# Nanobody recognition of a DUF1439 domain-containing protein

The target is a DUF1439 domain-containing protein from Oxalobacteraceae.

Target sequence: MTNPRRAVLARLGKALALPLFAAAMLTSCANMVGPRDVELPLEKLQKSLDKRFPLQHRALGVFEIQLSNPQLNTLLDNDRIALSTDLNVAPILTRQSWNGKLALSGRLVVDRQRNAVFLSDAQVDRFAIDGVGEGQQRQIAAAANVLVDKLLRDVPIYSLRPDELRYAGVQFTPTTIRTTPTALVVRVEPVK

Starting nanobody (both chains are numbered sequentially): DVQLQESGGGLVQAGGSLRLSCAASGSILDFSGLGWWRQAPGKEREFVARIVNGGITELADSVKGRFTISIDSAENTLALQMNRLKPEDTAVYYCFAFRGRGYWGQGTQVTVSS

Predicted structure:
Amino acid sequence: MTNPRRAVLARLGKALALPLFAAAMLTSCANMVGPRDVELPLEKLQKSLDKRFPLQHRALGVFEIQLSNPQLNTLLDNDRIALSTDLNVAPILTRQSWNGKLALSGRLVVDRQRNAVFLSDAQVDRFAIDGVGEGQQRQIAAAANVLVDKLLRDVPIYSLRPDELRYAGVQFTPTTIRTTPTALVVRVEPVK
Amino acid sequence: DVQLQESGGGLVQAGGSLRLSCAASGSILDFSGLGWWRQAPGKEREFVARIVNGGITELADSVKGRFTISIDSAENTLALQMNRLKPEDTAVYYCFAFRGRGYWGQGTQVTVSS
Repeated sequence: MTNPRRAVLARLGKALALPLFAAAMLTSCANMVGPRDVELPLEKLQKSLDKRFPLQHRALGVFEIQLSNPQLNTLLDNDRIALSTDLNVAPILTRQSWNGKLALSGRLVVDRQRNAVFLSDAQVDRFAIDGVGEGQQRQIAAAANVLVDKLLRDVPIYSLRPDELRYAGVQFTPTTIRTTPTALVVRVEPVK
Repeated sequence: DVQLQESGGGLVQAGGSLRLSCAASGSILDFSGLGWWRQAPGKEREFVARIVNGGITELADSVKGRFTISIDSAENTLALQMNRLKPEDTAVYYCFAFRGRGYWGQGTQVTVSS
């Protein structure tokens, strides 16, 4: 005693099932290889960032600014980091220079075309240069915030490696990020 | 290499206070991140509190308002002041420091009795 629904399923299995079943299998495999997380420990981020420093920029046409010795930490705000650097400021035509320290924070942004994570909306949290007063330091920090954002805009915090973007023969692209106290977690999604 | 040593753990009644200290073999101000994690038996190590770049202080939600983290630069120590302790705070407390890589202390036991 055969159920009519069973008989229809059996006929689909014989005649048209291979192309439809293969398409369903391919669709099922793509669905089974879904979003994944890539965990990037803070040490790995730090090593990657170290390769991009020192950074130099001529500010206001007359000062050379150098940032060096970057130190990176994640923040609990889900997509923010803190970055500190050594700072050197020198007029281009004198032997004078000033040393300082810069601490800034900002939001992490994914660039899907470059498969990289960048800093955006950087703000100066702490700024100290030897020999300047507290009020003057705040004024300089406000101006430096604009320059620091420009300096760091094109410096990736981390560029994802090809082996971090491939799983089970499927290519992936980064989509979102979050932070933990010890790592950056990048959500990656299949690309077809 | 960097060595961290915790002290100040012990047994305390619920509602009591303890102050943990962490001494570093080098200058504690050279680290970009300093903090405390804890691990209860059979559980994963969990974040408690930290100080990072620019003096940003962060605490886990479970300890906000009860715990305070600070640096004593004169003593070269990281401190954790723990007030209004609960039995759920019972754990081994680990000092953590970051400078290019992470460094852990050996841990100090905190036991909060009912």

All structures and binding effects described here are computed predictions, not laboratory measurements.

## 1. Positions 98 and 100

The first mutant changes phenylalanine 98 to lysine and glycine 100 to lysine in the nanobody's CDR3. Phe98 rests against the target's helical Leu42 and Gln46, while Gly100 only grazes Glu43, Gln46 and Gln71.

The pair likely favors complex formation and becomes the baseline. Lys98 still touches Leu42 and hydrogen-bonds to the target's Leu72 backbone. Lys100 lies along Gln46 and Asn69 and forms a salt bridge with Asp50. Long, cationic side chains seem to suit this polar site, though their separate contributions are unknown.

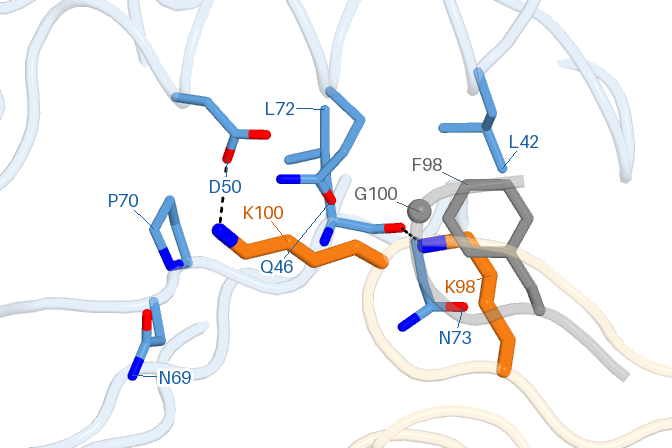
Phenylalanine 98 and glycine 100 to lysine near the target's Leu42, Asp50 and Leu72, with old side chains gray, new ones orange and target residues blue. Each close-up shows one of several predicted models, with close polar atoms joined by dashes; some don't hold up in repeat predictions, and the text doesn't count them.

## 2. Positions 50 and 100

This mutant changes arginine 50 to serine in CDR2 and lysine 100 to tyrosine. Arg50 hydrogen-bonds to the target's Thr74 backbone, and Lys100 pairs with Asp50.

The modeled complex suggests much looser binding than the baseline's. The nanobody docks differently, with Ser50 making no lasting contact and Tyr100 meeting the target's Ala103, Asp125 and Arg126. Losing both polar anchors may release the original orientation.

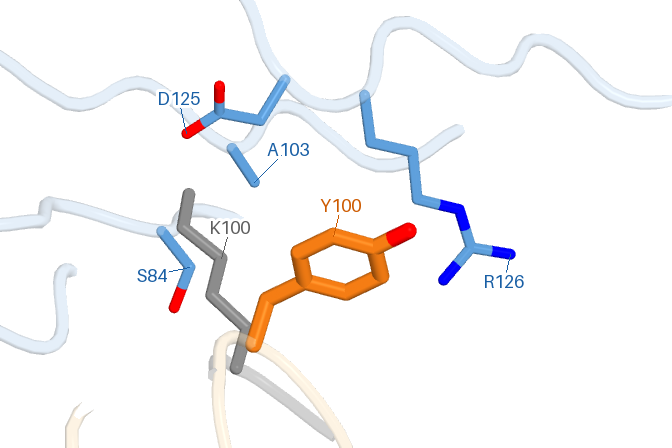
Lysine 100 to tyrosine near the target's Ala103, Asp125 and Arg126, with the earlier binder overlaid on the new pose.

## 3. Positions 52, 56 and 59

The CDR2 changes are valine 52 to isoleucine, isoleucine 56 to asparagine and leucine 59 to isoleucine. Val52 touches the target's Asn73 and Leu75, Ile56 touches Leu75, and Leu59 brushes Leu76.

Under these changes, the predicted interface is about as strong as before, and the baseline stays. Ile52 keeps valine's partners, as befits a similar branched side chain. Asn56 only skims Leu75 and Asp125, and Ile59 has no steady partner, so the old contacts at 56 and 59 may be dispensable.

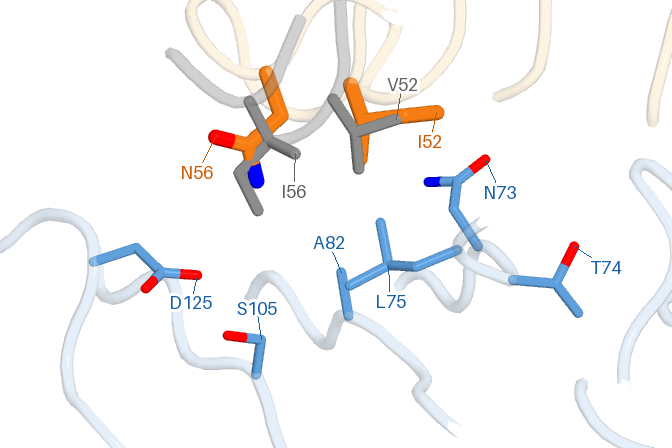
Valine 52 to isoleucine and isoleucine 56 to asparagine near the target's Asn73, Leu75 and Asp125.

## 4. Positions 52 and 56

Next come valine 52 to methionine and isoleucine 56 to tryptophan, replacing residues that both lean on the target's Leu75.

The pair likely strongly disfavors complex formation and is dropped. The model finds no reliable placement for the nanobody, so new contacts cannot be read. Crowding against the target strand is one possible cause.

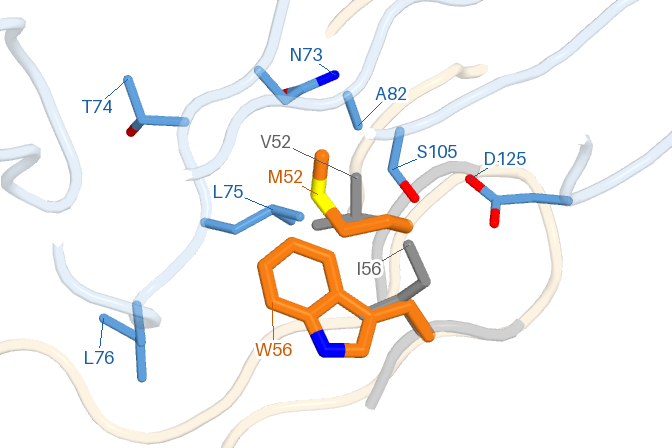
Valine 52 to methionine and isoleucine 56 to tryptophan near the target's Asn73 and Leu75, overlaid on the baseline pose.

## 5. Positions 56 and 98

This mutant combines isoleucine 56 to lysine with lysine 98 to phenylalanine. Ile56 contacts the target's Leu75, while Lys98 touches Leu42 and bonds to the Leu72 backbone.

The model suggests that binding loosens greatly, and the baseline stands. No trustworthy pose emerges. Phenylalanine cannot supply lysine's hydrogen bond, and a charge beside Leu75 may be unwelcome, but neither cause is isolated.

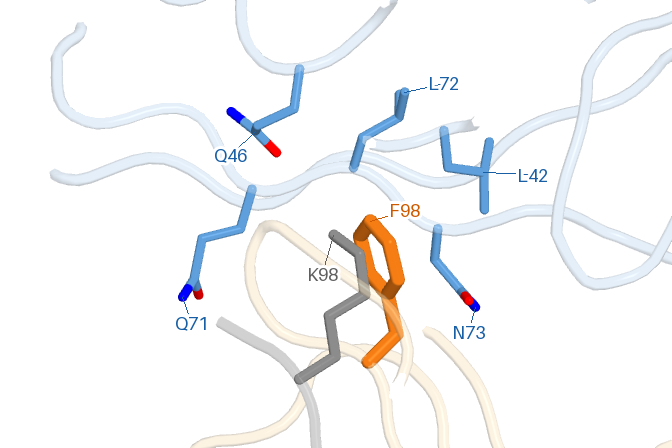
Lysine 98 to phenylalanine near the target's Leu42, Gln46 and Leu72.

## 6. Positions 57, 98 and 100

Here threonine 57 to isoleucine joins lysine 98 to phenylalanine and lysine 100 to glycine. Thr57 has no steady partner; the lysines engage the target's Leu72 backbone and Asp50.

Under these changes, the interface is expected to weaken, so they are not kept. Ile57 remains unengaged, Phe98 touches Leu42, and the Gly100 backbone bonds to the target's Gln71. The lysines' polar links disappear, as do CDR1's hydrogen bonds to Gln71, which probably explains the decline.

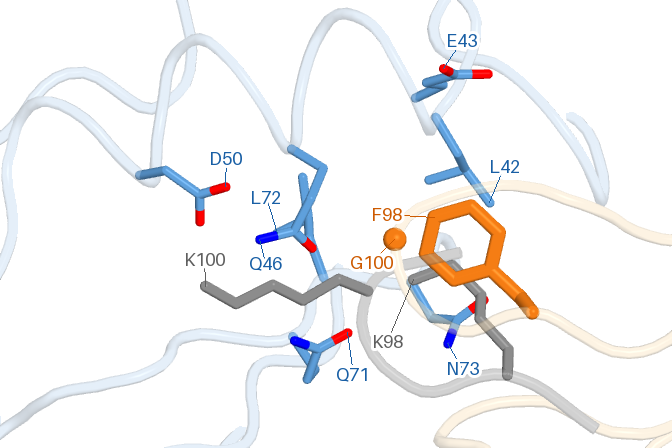
Lysine 98 to phenylalanine and lysine 100 to glycine near the target's Leu42, Asp50 and Gln71.

## 7. Positions 31, 32 and 50

The changes are phenylalanine 31 to leucine and serine 32 to glycine in CDR1, with arginine 50 to valine. Phe31 grazes the target's Gln71, Ser32 hydrogen-bonds to Gln71 and Asn73, and Arg50 bonds to the Thr74 backbone.

The combination likely disfavors complex formation by a wide margin and is discarded. Its docking is too uncertain to interpret. Glycine and valine lack side-chain hydrogen-bonding groups, so the grip on this strand plausibly suffers.

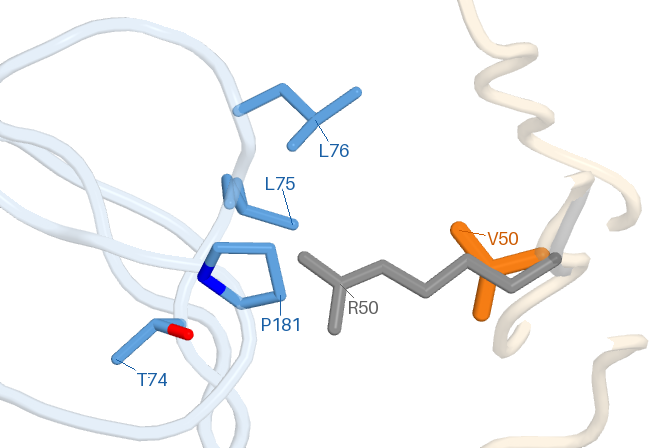
Arginine 50 to valine near the target's Thr74 and Leu75, overlaid on the baseline pose.

## 8. Positions 30 and 58

This mutant changes aspartate 30 to threonine and glutamate 58 to tryptophan. Asp30 bonds through its backbone to the target's Gln71. Glu58 lies against Leu75 and Leu76 and bonds to the latter's backbone.

Modeling points to far looser binding, leaving the baseline in place. No dependable pose results. Although leucines might seem to invite an aromatic neighbor, tryptophan cannot accept a backbone hydrogen bond as glutamate can, and its bulk may not fit.

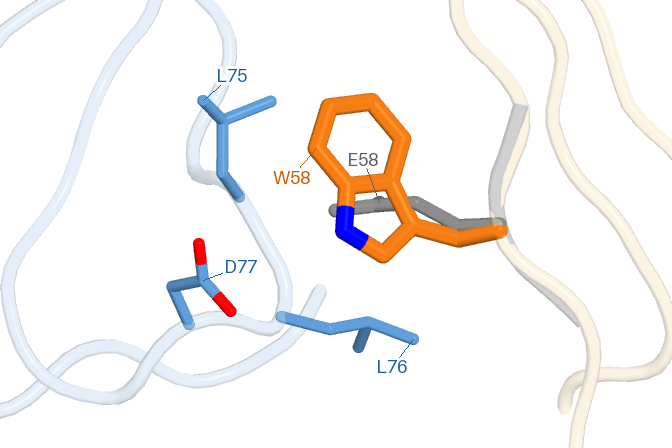
Glutamate 58 to tryptophan near the target's Leu75, Leu76 and Asp77, overlaid on the baseline pose.

## 9. Positions 30 and 54

Next are aspartate 30 to asparagine and glycine 54 to phenylalanine. The Asp30 backbone bonds to the target's Gln71, while Gly54, in CDR2, has no lasting contact.

Under this pair, the predicted interface becomes stronger, and the mutant is the new baseline. Asn30 keeps the backbone bond, and Phe54 settles against the target's Lys101 and Arg126. Aromatic rings suit the long stems and cationic tips of such residues, making this new contact the likelier source of the gain.

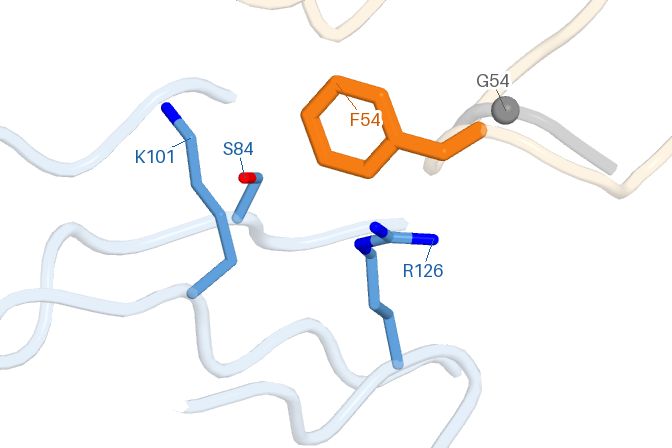
Glycine 54 to phenylalanine near the target's Ser84, Lys101 and Arg126.

## 10. Positions 30, 50 and 99

This mutant changes asparagine 30 to aspartate, arginine 50 to lysine and arginine 99 to asparagine. Asn30 and Arg99 contact the target's Gln71, and Arg50 bonds to the Thr74 backbone.

Together the changes likely favor complex formation, and they are carried forward. Each new residue keeps its predecessor's contact, with lysine serving as the donor to Thr74. The contacts therefore do not explain the gain.

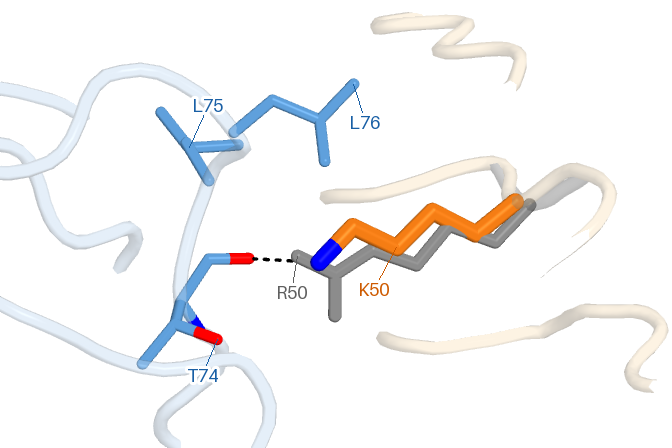
Arginine 50 to lysine near the target's Thr74, Leu75 and Leu76.

## 11. Positions 32 and 56

The changes are serine 32 to arginine and isoleucine 56 to threonine. Ser32 bonds to the target's Gln71 and Asn73, and Ile56 now rests against Asp125.

The modeled complex suggests much weaker binding, and the baseline holds. Thr56 loses steady contact. Arg32 bonds to the target's Asn69 and Ser84 and forms a salt bridge with Asp86, but the hydrogen bonds from positions 30 and 32 to Gln71 vanish, as does the bond from the binder's Asn53 to the Leu104 backbone. A new salt bridge apparently cannot repay a disturbed network.

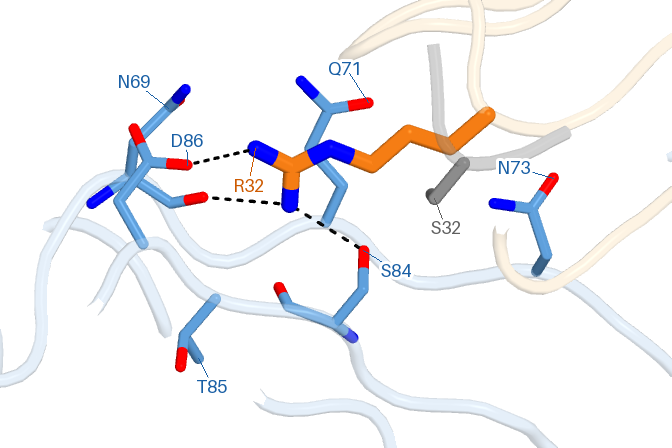
Serine 32 to arginine near the target's Asn69, Gln71, Ser84 and Asp86.

## 12. Positions 56 and 100

Here isoleucine 56 to histidine accompanies lysine 100 to tyrosine. Ile56 touches the target's Asp125; Lys100 lies along Gln46, Asn69 and Pro70 and pairs with Asp50.

Under these changes, the computed interface becomes far weaker, so neither is retained. His56 touches Leu75 and bonds to Asp125, but Tyr100 merely skims the helix. The missing salt bridge, along with CDR1's lost backbone bonds to Gln71, probably outweighs histidine's new contacts.

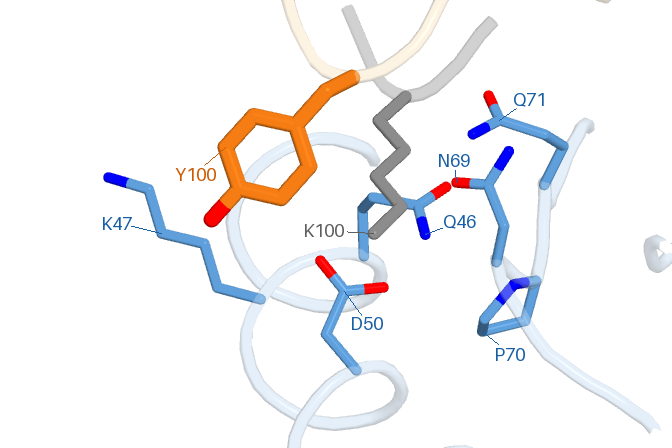
Lysine 100 to tyrosine near the target's Gln46, Lys47 and Asp50.

## 13. Positions 57, 98 and 100

Threonine 57 to isoleucine, lysine 98 to phenylalanine and lysine 100 to glycine now enter the updated baseline. Thr57 is free of the target, while the lysines hold its Leu72 backbone and Asp50.

The set likely strongly disfavors complex formation and is set aside. Ile57 finds no partner, Phe98 meets the target's Leu42 and Glu43, and Gly100 makes only glancing contact. CDR1 again loses its backbone bonds to Gln71, hinting that the lysines help position the neighboring loop.

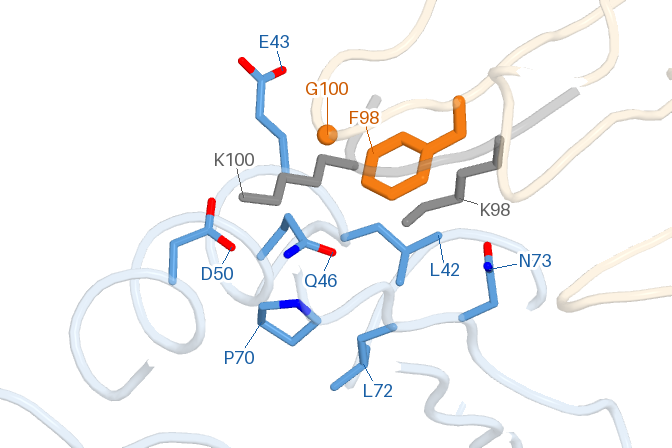
Lysine 98 to phenylalanine and lysine 100 to glycine near the target's Leu42, Glu43 and Asp50.

## 14. Positions 30 and 53

This mutant changes aspartate 30 to serine and asparagine 53 to serine. The Asp30 backbone bonds to the target's Gln71. Asn53, in CDR2, touches Ala103 and hydrogen-bonds to Asp125 and the Leu104 backbone.

The model suggests looser binding, and the baseline remains. Ser30 preserves the backbone bond, but Ser53 bonds to the target's Ser84 instead, and Phe54 leaves Lys101. Serine is probably too short to reproduce the amide's bridging role.

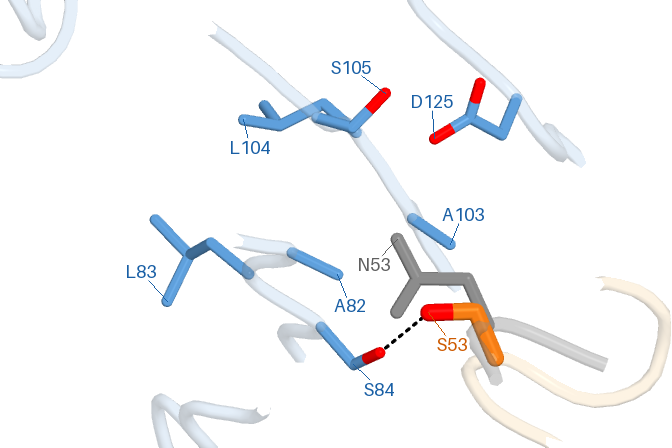
Asparagine 53 to serine near the target's Ser84, Leu104 and Asp125.

## 15. Positions 98, 99 and 100

The changes are lysine 98 to phenylalanine, asparagine 99 to arginine and lysine 100 to arginine. The old residues engage the target's Leu72 backbone, Gln71 and Asp50, respectively.

Under this set, the interface is predicted to weaken sharply, and the mutant is passed over. Arg100 keeps the salt bridge and bonds to the target's Asn69 and Pro70. However, Phe98 trades the Leu72 bond for contact with Leu42, Arg99 only brushes Gln71, and CDR1 loses bonds to Gln71 and Asn73. The salt bridge alone seems insufficient.

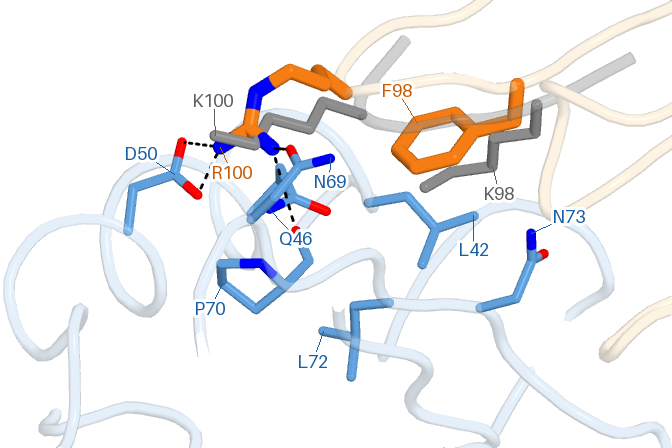
Lysine 98 to phenylalanine and lysine 100 to arginine near the target's Leu42, Asp50 and Leu72.

## 16. Positions 53, 98 and 99

This mutant combines asparagine 53 to aspartate, lysine 98 to phenylalanine and asparagine 99 to arginine. Asn53 bonds to the target's Leu104 and Asp125, Lys98 bonds to Leu72, and Asn99 touches Gln71.

The combination likely strongly disfavors complex formation and is not adopted. Asp53 turns to the target's Ser84, perhaps because it lacks the amide donor and repels Asp125. Phe98 meets Leu42 and Glu43, Arg99 scarcely reaches Gln71, and CDR1 again loses hydrogen bonds, so several causes are possible.

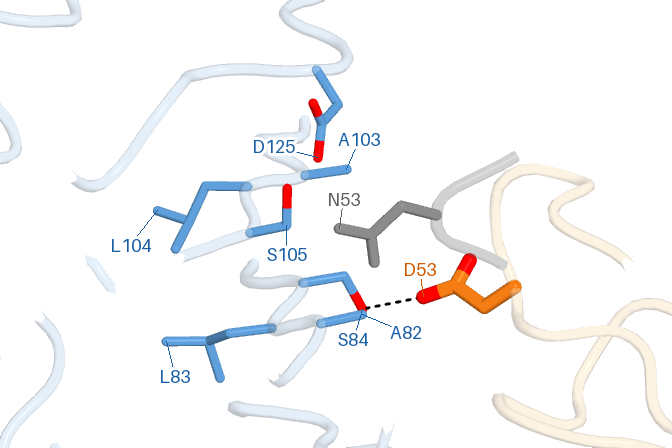
Asparagine 53 to aspartate near the target's Ser84, Leu104 and Asp125.

## What the target wants

The best design is mutant 10, predicted to bind far better than the starting nanobody through a confidently modeled interface. It differs from the start in carrying Lys50, Phe54, Lys98, Asn99 and Lys100.

Final sequence: DVQLQESGGGLVQAGGSLRLSCAASGSILDFSGLGWWRQAPGKEREFVAKIVNFGITELADSVKGRFTISIDSAENTLALQMNRLKPEDTAVYYCFAKNKRGYWGQGTQVTVSS

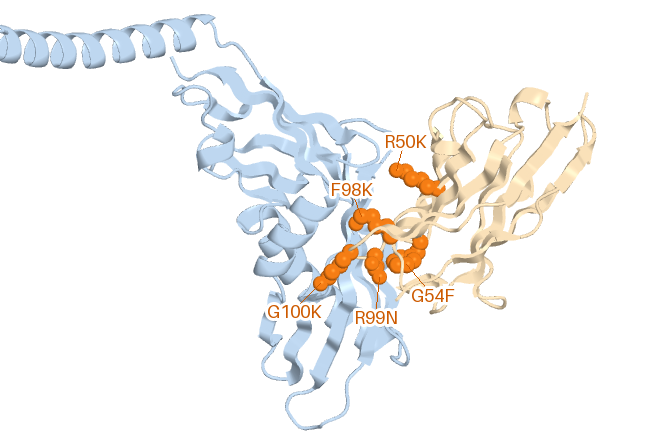
The final complex, with the target pale blue, the binder pale orange and side chains that differ from the start as orange spheres.

The predictions favor a binder that hydrogen-bonds along the target from Gln71 to Leu76, using a small polar Ser32, donors at Lys50 and Lys98, and an acceptor at Glu58. On one flank they favor lysine at 100, facing the target's Asp50. On the other they favor an amide at 53 for the target's Leu104 and Asp125, and an aromatic ring at 54 for its Lys101 and Arg126.

Compact branched residues suit binder position 52, while Asn99 rests against the target's Gln71 and the framework's Trp37 and Phe47 cover its Pro181 and Leu76. Position 30 bonds through its backbone and appears less selective.

The predictions argue against phenylalanine at 98, loss of the charge at 100, serine or aspartate at 53, non-cationic residues at 50, and added bulk at 32, 56 or 58. Because every mutant combines changes, these preferences are inferences, but together they favor new contacts that leave the existing hydrogen-bond network intact.